# Tuning a minibinder against a DUF4442 protein

The target is a DUF4442 domain-containing protein, and the site combines an exposed β-strand edge with neighboring helices and loops. The binder, an 86-residue miniprotein, lays its fourth strand along that edge and its helix alongside. All structures and binding effects here are computed estimates that only experiments could confirm.

Target sequence: MSLAPLKKAWAFLSPLPYGKTILSIGIGLFVPYTGTIRPRVLDLQPGYSKVLMRDKRVVRNHLNSVHAIALMNLAELSTGLALNFGLPDDAISILTKLEIEYHKKARGDLIAECSVLDVPKVISERHSFNIQVATRDKQGDIVTTAKAQWLVGPARR

Starting binder: DDDDDVEEIEFTIKFTVGGNEVTINMTITVHRDDGRVKVTLTLDIVDSDGNEITITRTQIGDDGDIDPKEFALHNAAFTLLLFFLD

Modelled complex:
Amino acid sequence: MSLAPLKKAWAFLSPLPYGKTILSIGIGLFVPYTGTIRPRVLDLQPGYSKVLMRDKRVVRNHLNSVHAIALMNLAELSTGLALNFGLPDDAISILTKLEIEYHKKARGDLIAECSVLDVPKVISERHSFNIQVATRDKQGDIVTTAKAQWLVGPARR
Amino acid sequence: DDDDDVEEIEFTIKFTVGGNEVTINMTITVHRDDGRVKVTLTLDIVDSDGNEITITRTQIGDDGDIDPKEFALHNAAFTLLLFFLD
């Protein structure tokens, strides 16, 4: 998956008053599965992402807390954004492993903040990246931790 | 005791995209221990050219917070979306 259009859209939109919101809606439309959690990208830089997921009924389970699957999707999105935004435009990636552990019932708006060190500027062969992300509630408490493995390679192999 | 803590379900999905036959072998493993549950989905994906990739997804949490059936359905739908939207 290449994020070249996303990099250009972020650079143009993120300084504008509603640019982050417009970009977040666009991500939801172009990645339909991700749109079901209605993510809001608060910050995006090479090797870094910060994503808000609001506590809406669409993401709640039968116990009136944020659904475990929505939290898993948030972890996938945040790790993918942090990694892929820093990759060369001709790189492709796939999430090959995702392990998420739920520590606290998730209520209220949640923030996933992800950092990836040393994202390479050139991809000439297949390479796996192990990425961790924690999602926190408004109180700063960790709700989930996740370990993601992304396989990255050059396009058209 | 290890008396009821592992369940395993396997099934296979085959489809064709652009003349390429793709086979997905899906394994769902549920391990329960002391009120905690670990659900693992393993997808072995092979195309007609012999390209192969393994994808693993795992959720770990309290038994009441994890629904293995919902997890399996959700990840099966996600896998299909990847191949049909690409």

Each variant adds binder substitutions to the working design, the best one so far, and is compared with it.

## 1. R36N + T58R

Let's talk about R36N + T58R, which is predicted to hurt binding badly. Binder R36, on the third strand, normally forms a salt bridge with target E101. Binder T58 pairs its backbone with target L98 and I100 and rests against target E99.

The variant has no reliable pose. Asparagine lacks the charge for that salt bridge, and a long arginine may crowd the paired strands, but their effects cannot be separated. The starting design stays.

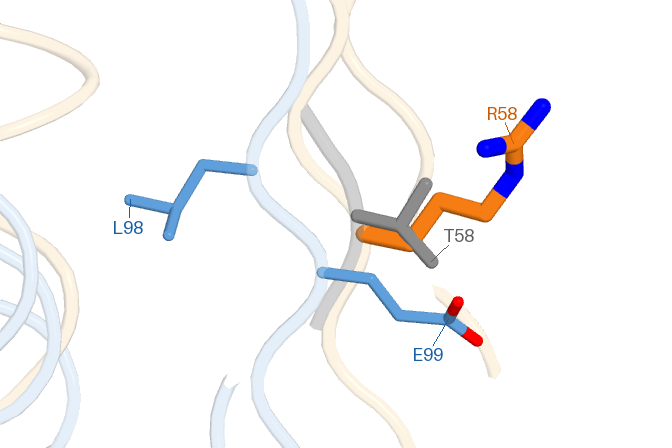
T58R near target L98 and E99, overlaid on the earlier pose, with the old side chain gray, the new one orange and target residues blue. In every panel, a dashed line is a polar contact in that particular model; only those that persist from model to model count as bonds in the text.

## 2. L82E

With L82E, predicted binding is enhanced. Binder L82, in the helix, has no consistent target contact, whereas the glutamate lies near target E76, a like charge. The pose shifts, and binder R57 trades its salt bridge with target E76 for a hydrogen bond to the backbone of target L95.

Neighboring acids normally repel, so the new contact does not explain the gain, though the repositioning might. L82E joins the working design.

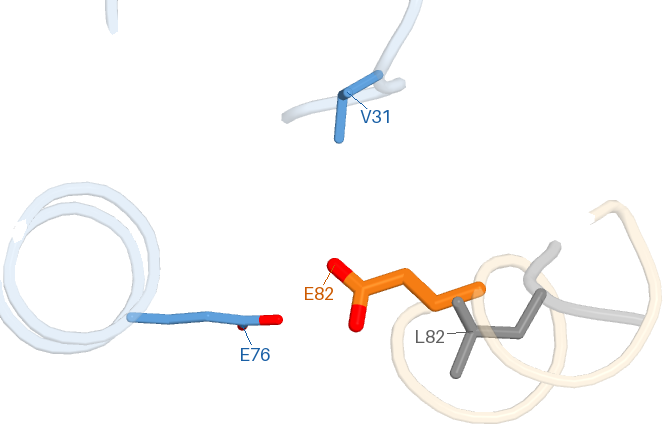
L82E with target V31 and E76.

## 3. I55R + T58I

In this model, I55R + T58I appears to leave the binder far worse at binding. Both positions lie on the pairing strand, where binder I55 grazes target I94, L95 and T96, and binder T58 hydrogen-bonds through its backbone.

No dependable pose emerges. Arginine may be ill-suited to the largely nonpolar patch beside position 55, but this variant alone cannot assign blame. Neither substitution is kept.

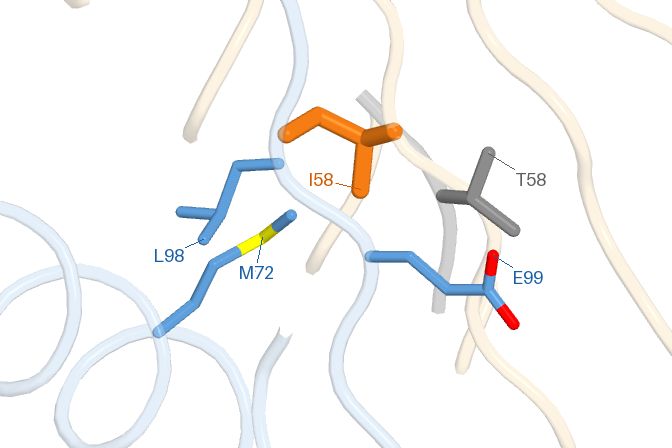
T58I overlaid on the earlier pose, near target M72, L98 and E99.

## 4. Q59A + F78K

Q59A + F78K likely favors complex formation. On the strand, binder Q59 leans on target I100 and Y102 and hydrogen-bonds to the latter; alanine only brushes them. In the helix, binder F78 lies against target Y33, while its replacement lysine hydrogen-bonds to target N73 and forms a salt bridge with target E76.

The pose shifts, bringing binder N75 against target M72. Lysine plausibly suits this polar, acidic spot, although the smaller alanine may also help the binder settle. Both are carried forward.

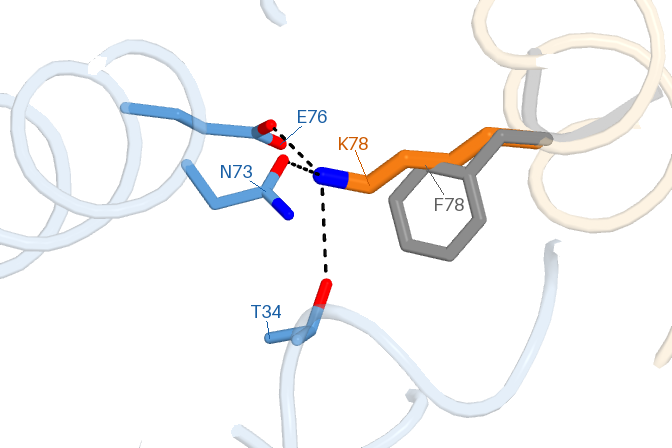
F78K with target T34, N73 and E76, the old binder overlaid on the new pose.

## 5. D47I + N51V

As for D47I + N51V, the variant is predicted to bind about as tightly as the working design. Binder D47, on the third strand, skims target L16 and P17, and binder N51, on the fourth, skims target L16. Neither hydrophobic replacement holds a contact, suggesting that these positions are peripheral.

A shift in pose also costs binder R57 its hydrogen bond to target T96, binder N75 its contact with target M72, and binder K78 its bond to target N73, without evident penalty. The working design is unchanged.

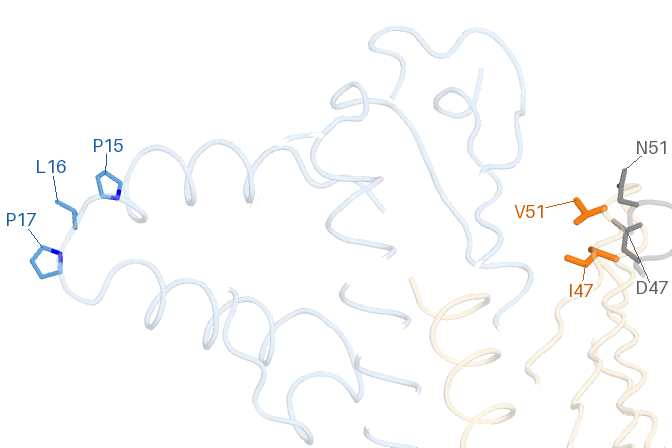
D47I + N51V with target P15, L16 and P17.

## 6. K78F + E82L

K78F + E82L looks like a large step backward in predicted binding. It restores the original helix residues while retaining binder A59. The phenylalanine returns to target Y33, giving up lysine's bonds to target N73 and E76, and the leucine finds no lasting contact. As the pose moves, binder R57 loses its hydrogen bonds to the backbone of target L95 and T96.

Binder K78 and E82 therefore matter as a pair, and Q59A alone does not sustain the gains. The reversal is discarded.

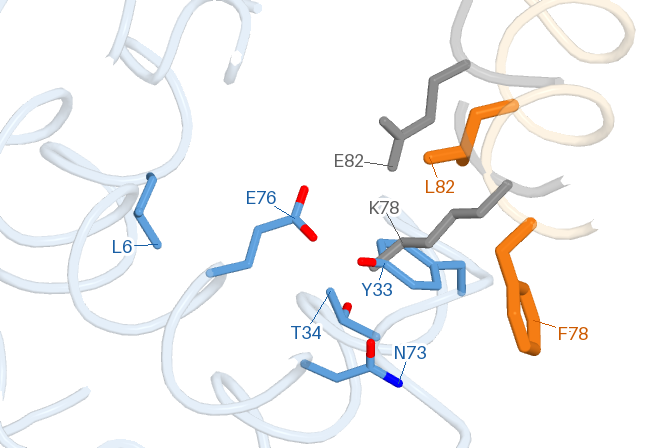
K78F + E82L with target Y33, T34, N73 and E76.

## 7. N51H

Consider N51H, which leaves predicted binding essentially unchanged. Binder N51 has only a glancing contact with target L16, and histidine makes no stable one. In the shifted pose, binder E70 switches its hydrogen bond from target H67 to target S65.

Like valine, histidine seems tolerated because position 51 sits at the fringe. It is not adopted.

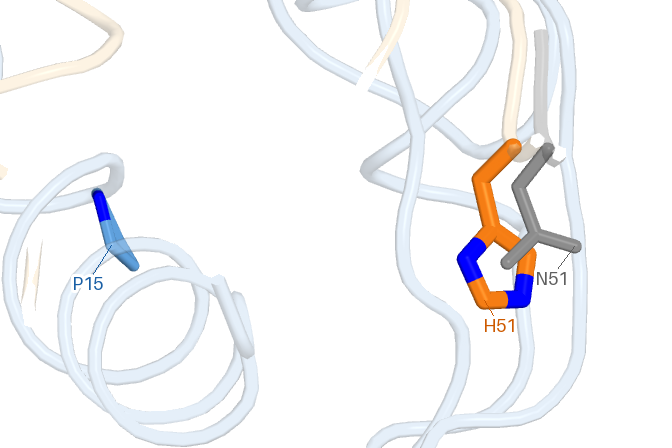
N51H with target P15.

## 8. I66E

With I66E, predicted binding is sharply diminished. Binder I66 sits in the loop between the pairing strand and the helix, nestled against target Y102. With glutamate there, the complex cannot be placed with confidence.

The likely reason is that a charged carboxylate is a poor replacement for hydrocarbon against an aromatic ring. Isoleucine stays.

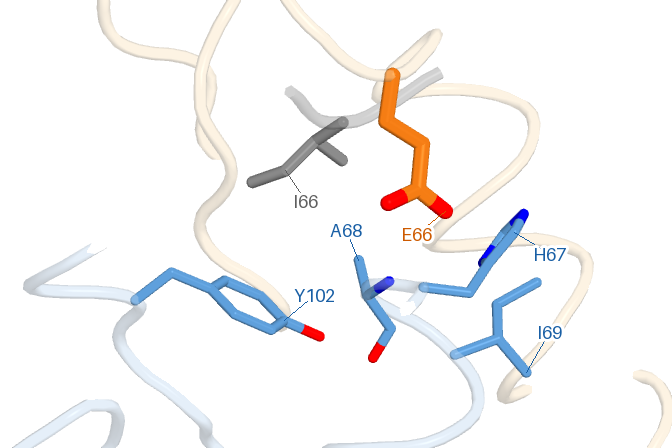
I66E overlaid on the earlier pose, near target H67, A68, I69 and Y102.

## 9. R57M + E82D

In this model, R57M + E82D appears to weaken binding. Binder R57 reaches from the strand to target M72 and L95 and hydrogen-bonds to the backbone of target L95 and T96. In a shifted pose, methionine contacts target L95 and L98, but its side chain cannot donate hydrogen bonds. Binder D82, like the glutamate, remains near target E76.

Losing arginine's bonds is a plausible cause, though the shorter acid may contribute. Both substitutions are dropped.

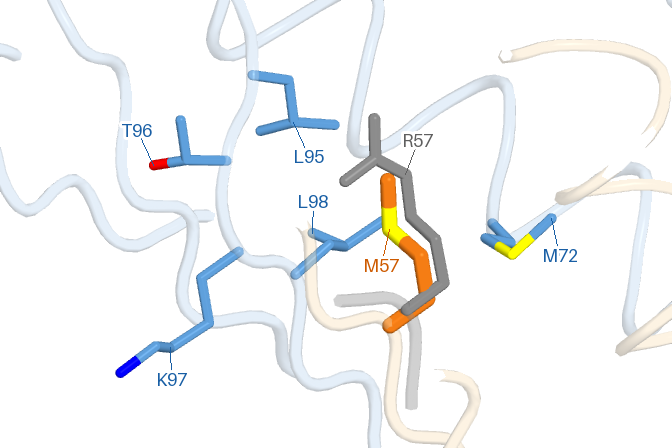
R57M with target M72, L95, T96, K97 and L98.

## 10. G61R

G61R likely disfavors complex formation strongly. Binder G61, late in the pairing strand, makes slight contact with target Y102, and the arginine variant yields no trustworthy pose.

Glycine takes up little room and allows unusual backbone angles, so arginine may either collide with its surroundings or strain the chain. Glycine is retained.

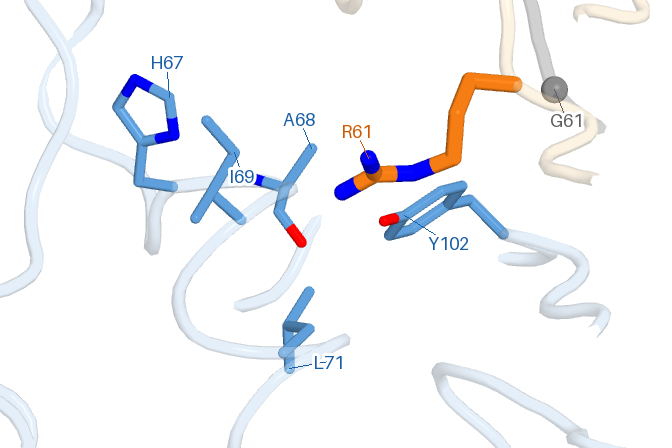
G61R overlaid on the earlier pose, near target H67, A68, I69, L71 and Y102.

## 11. H74I

Turning to H74I, the variant is expected to bind much more loosely. Binder H74 projects from the helix onto target I69, and with isoleucine no convincing pose is found.

A hydrophobic partner for target I69 sounds reasonable, but a branched side chain may not fit where the flat, polar imidazole does. Histidine remains.

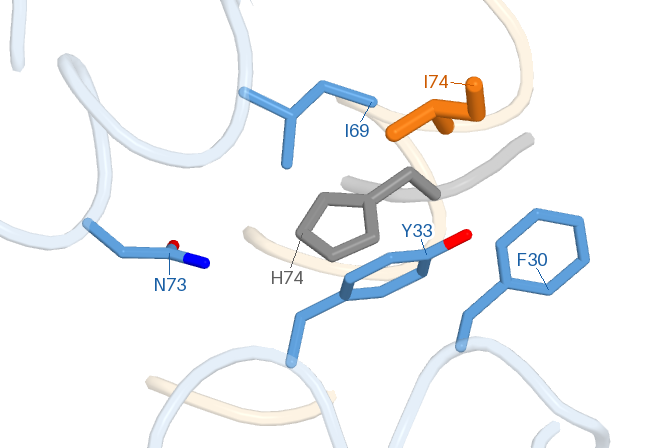
H74I overlaid on the earlier pose, near target F30, Y33, I69 and N73.

## 12. D65E + L81I

D65E + L81I looks like a wash for predicted binding. Binder D65, in the loop, forms a salt bridge with target K105, whereas the longer glutamate only grazes target A68, Y102 and K105. As the pose shifts, helix position 81 trades target G26 for target Y33.

These conservative changes may each matter little, or they may cancel. Neither is carried forward.

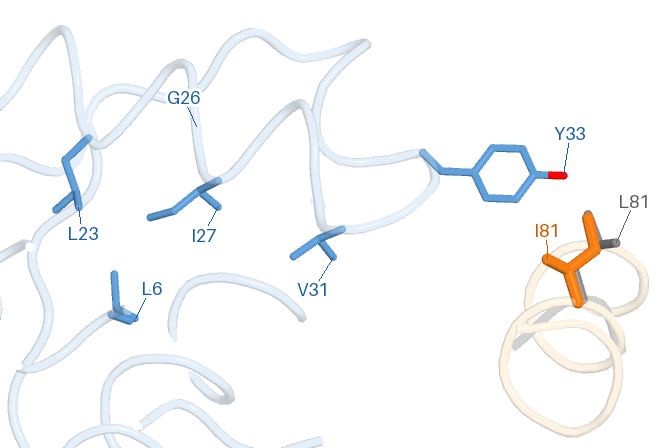
L81I with target L23, G26, I27, V31 and Y33.

## 13. T56E + T58I

Now take T56E + T58I, which is predicted to help binding. Both strand positions keep their backbone pairing, binder 56 with target T96 and L98, and binder 58 with target L98 and I100. The glutamate adds contact with target K97, a complementary charge, though no salt bridge is seen. Isoleucine, β-branched like threonine and well suited to strands, still rests against target E99. The pose shifts, and binder R57 loses its bond to target T96.

Either substitution could drive the gain, and both enter the working design. Tolerance of T58I here points toward I55R as the problem in variant 3, although the backgrounds differ.

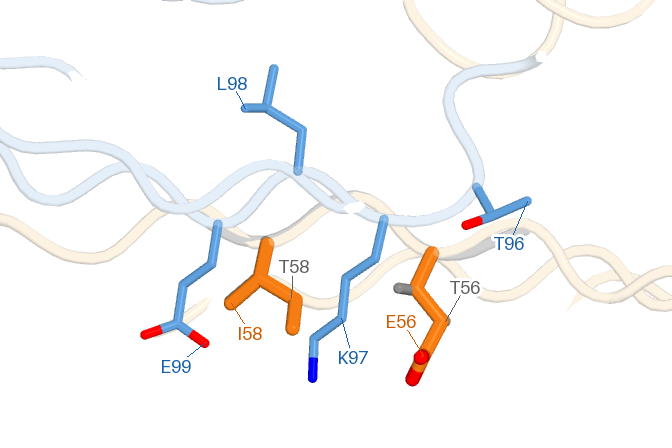
T56E + T58I with target T96, K97, L98 and E99.

## 14. E70A + H74Y

With E70A + H74Y, predicted binding falls steeply. In the helix, binder E70 hydrogen-bonds to target H67 and touches target I69, while binder H74 lies against target Y33 and I69. The variant has no well-defined pose.

Alanine cannot make that hydrogen bond, and tyrosine may be too large. Together with H74I, this hints that position 74 is selective, though E70A could be responsible here. Neither is kept.

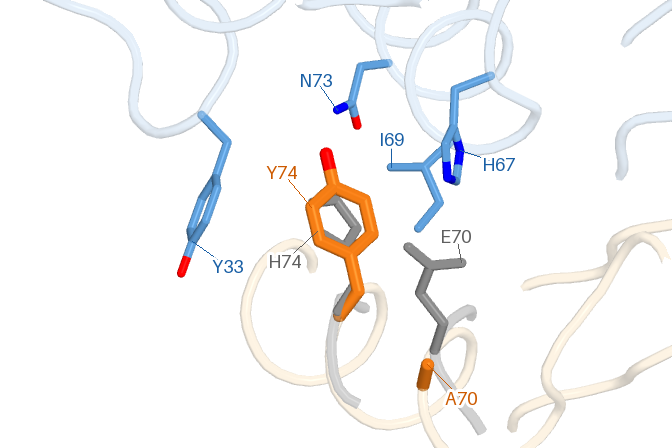
E70A + H74Y overlaid on the earlier pose, near target Y33, H67, I69 and N73.

## 15. I58Y + N75Y

In this model, I58Y + N75Y appears to make the binder much worse at binding. Binder Y58 preserves the strand pairing and contact with target E99, and adds target K97. Binder Y75 keeps the helix's contact with target M72 and both touches and hydrogen-bonds to target E76. Binder E56 gains a salt bridge with target K97, binder R57 reaches target L98, and binder E82 no longer lies near target E76.

These seemingly favorable contacts do not explain the loss; the bulky rings may introduce strain. The working design stands.

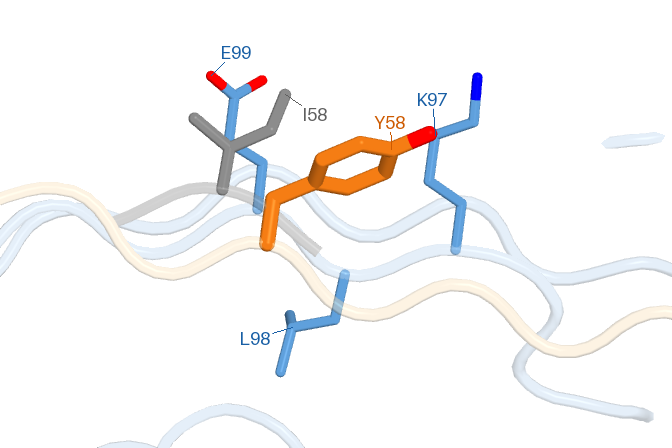
I58Y with target K97, L98 and E99.

## 16. R36H + E56R

R36H + E56R likely disfavors complex formation severely. Binder R36 supplies the salt bridge to target E101, and binder E56 pairs with the target strand beside target K97. No credible pose survives the change.

Histidine is shorter than arginine and mostly neutral, while arginine at 56 would put a positive charge beside the target's lysine. Either could be responsible, and both are set aside.

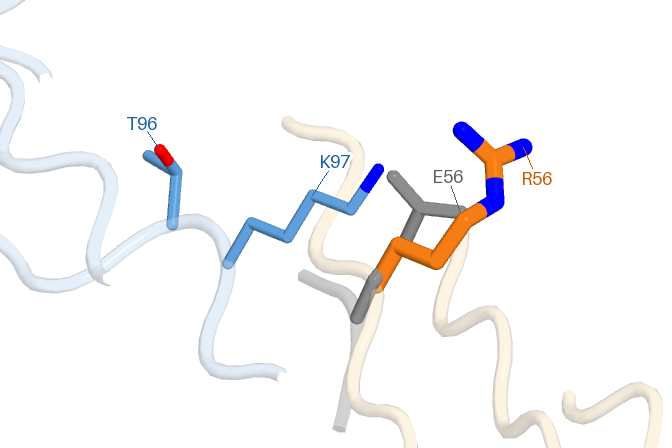
E56R overlaid on the earlier pose, near target T96 and K97.

## What this target wants from a binder

The best design is variant 13, carrying T56E + T58I + Q59A + F78K + L82E. Its modelled interface is confident, and it is predicted to bind far better than the start.

Final binder: DDDDDVEEIEFTIKFTVGGNEVTINMTITVHRDDGRVKVTLTLDIVDSDGNEITIERIAIGDDGDIDPKEFALHNAAKTLLEFFLD

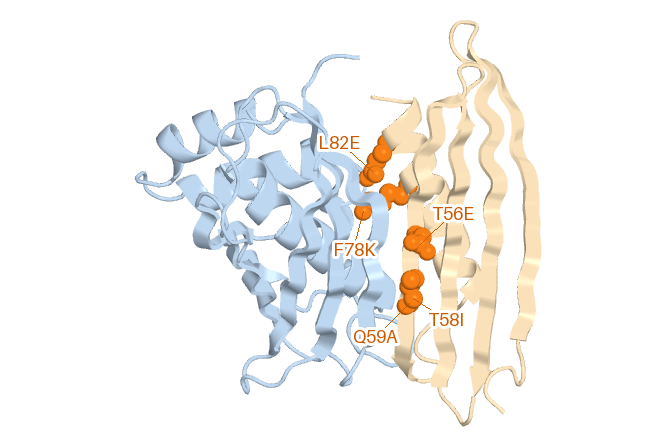
The final complex, with the target pale blue, the binder pale orange and side chains that differ from the start as orange spheres.

The predictions favor a binder strand that pairs through positions 56, 58 and 60 with target T96, L98, I100 and Y102. Along it, they favor glutamate at 56 beside target K97, a β-branched residue at 58, and arginine at 57 to reach the target backbone. Alanine suffices at 59. Binder I53 and I55 cover the patch at target I94 and T96, and binder R36 complements target E101, although its role is never tested alone.

Beyond the strand pairing, the favored design sets hydrophobic I66 against target Y102, E70 by target H67, F71 and N75 against target M72, and H74 against target Y33 and I69. Binder K78 engages target N73 and E76 and is best kept together with E82, whose benefit the contacts leave unexplained.

The clearest things to avoid are arginine in place of binder G61, glutamate at 66 and isoleucine at 74. Replacing R36 or R57, putting arginine at 55, 56 or 58, and introducing tyrosine at 58, 74 or 75 also fare poorly, but are seen only in combinations. The substitutions tried at peripheral positions 47 and 51 offer no predicted gain.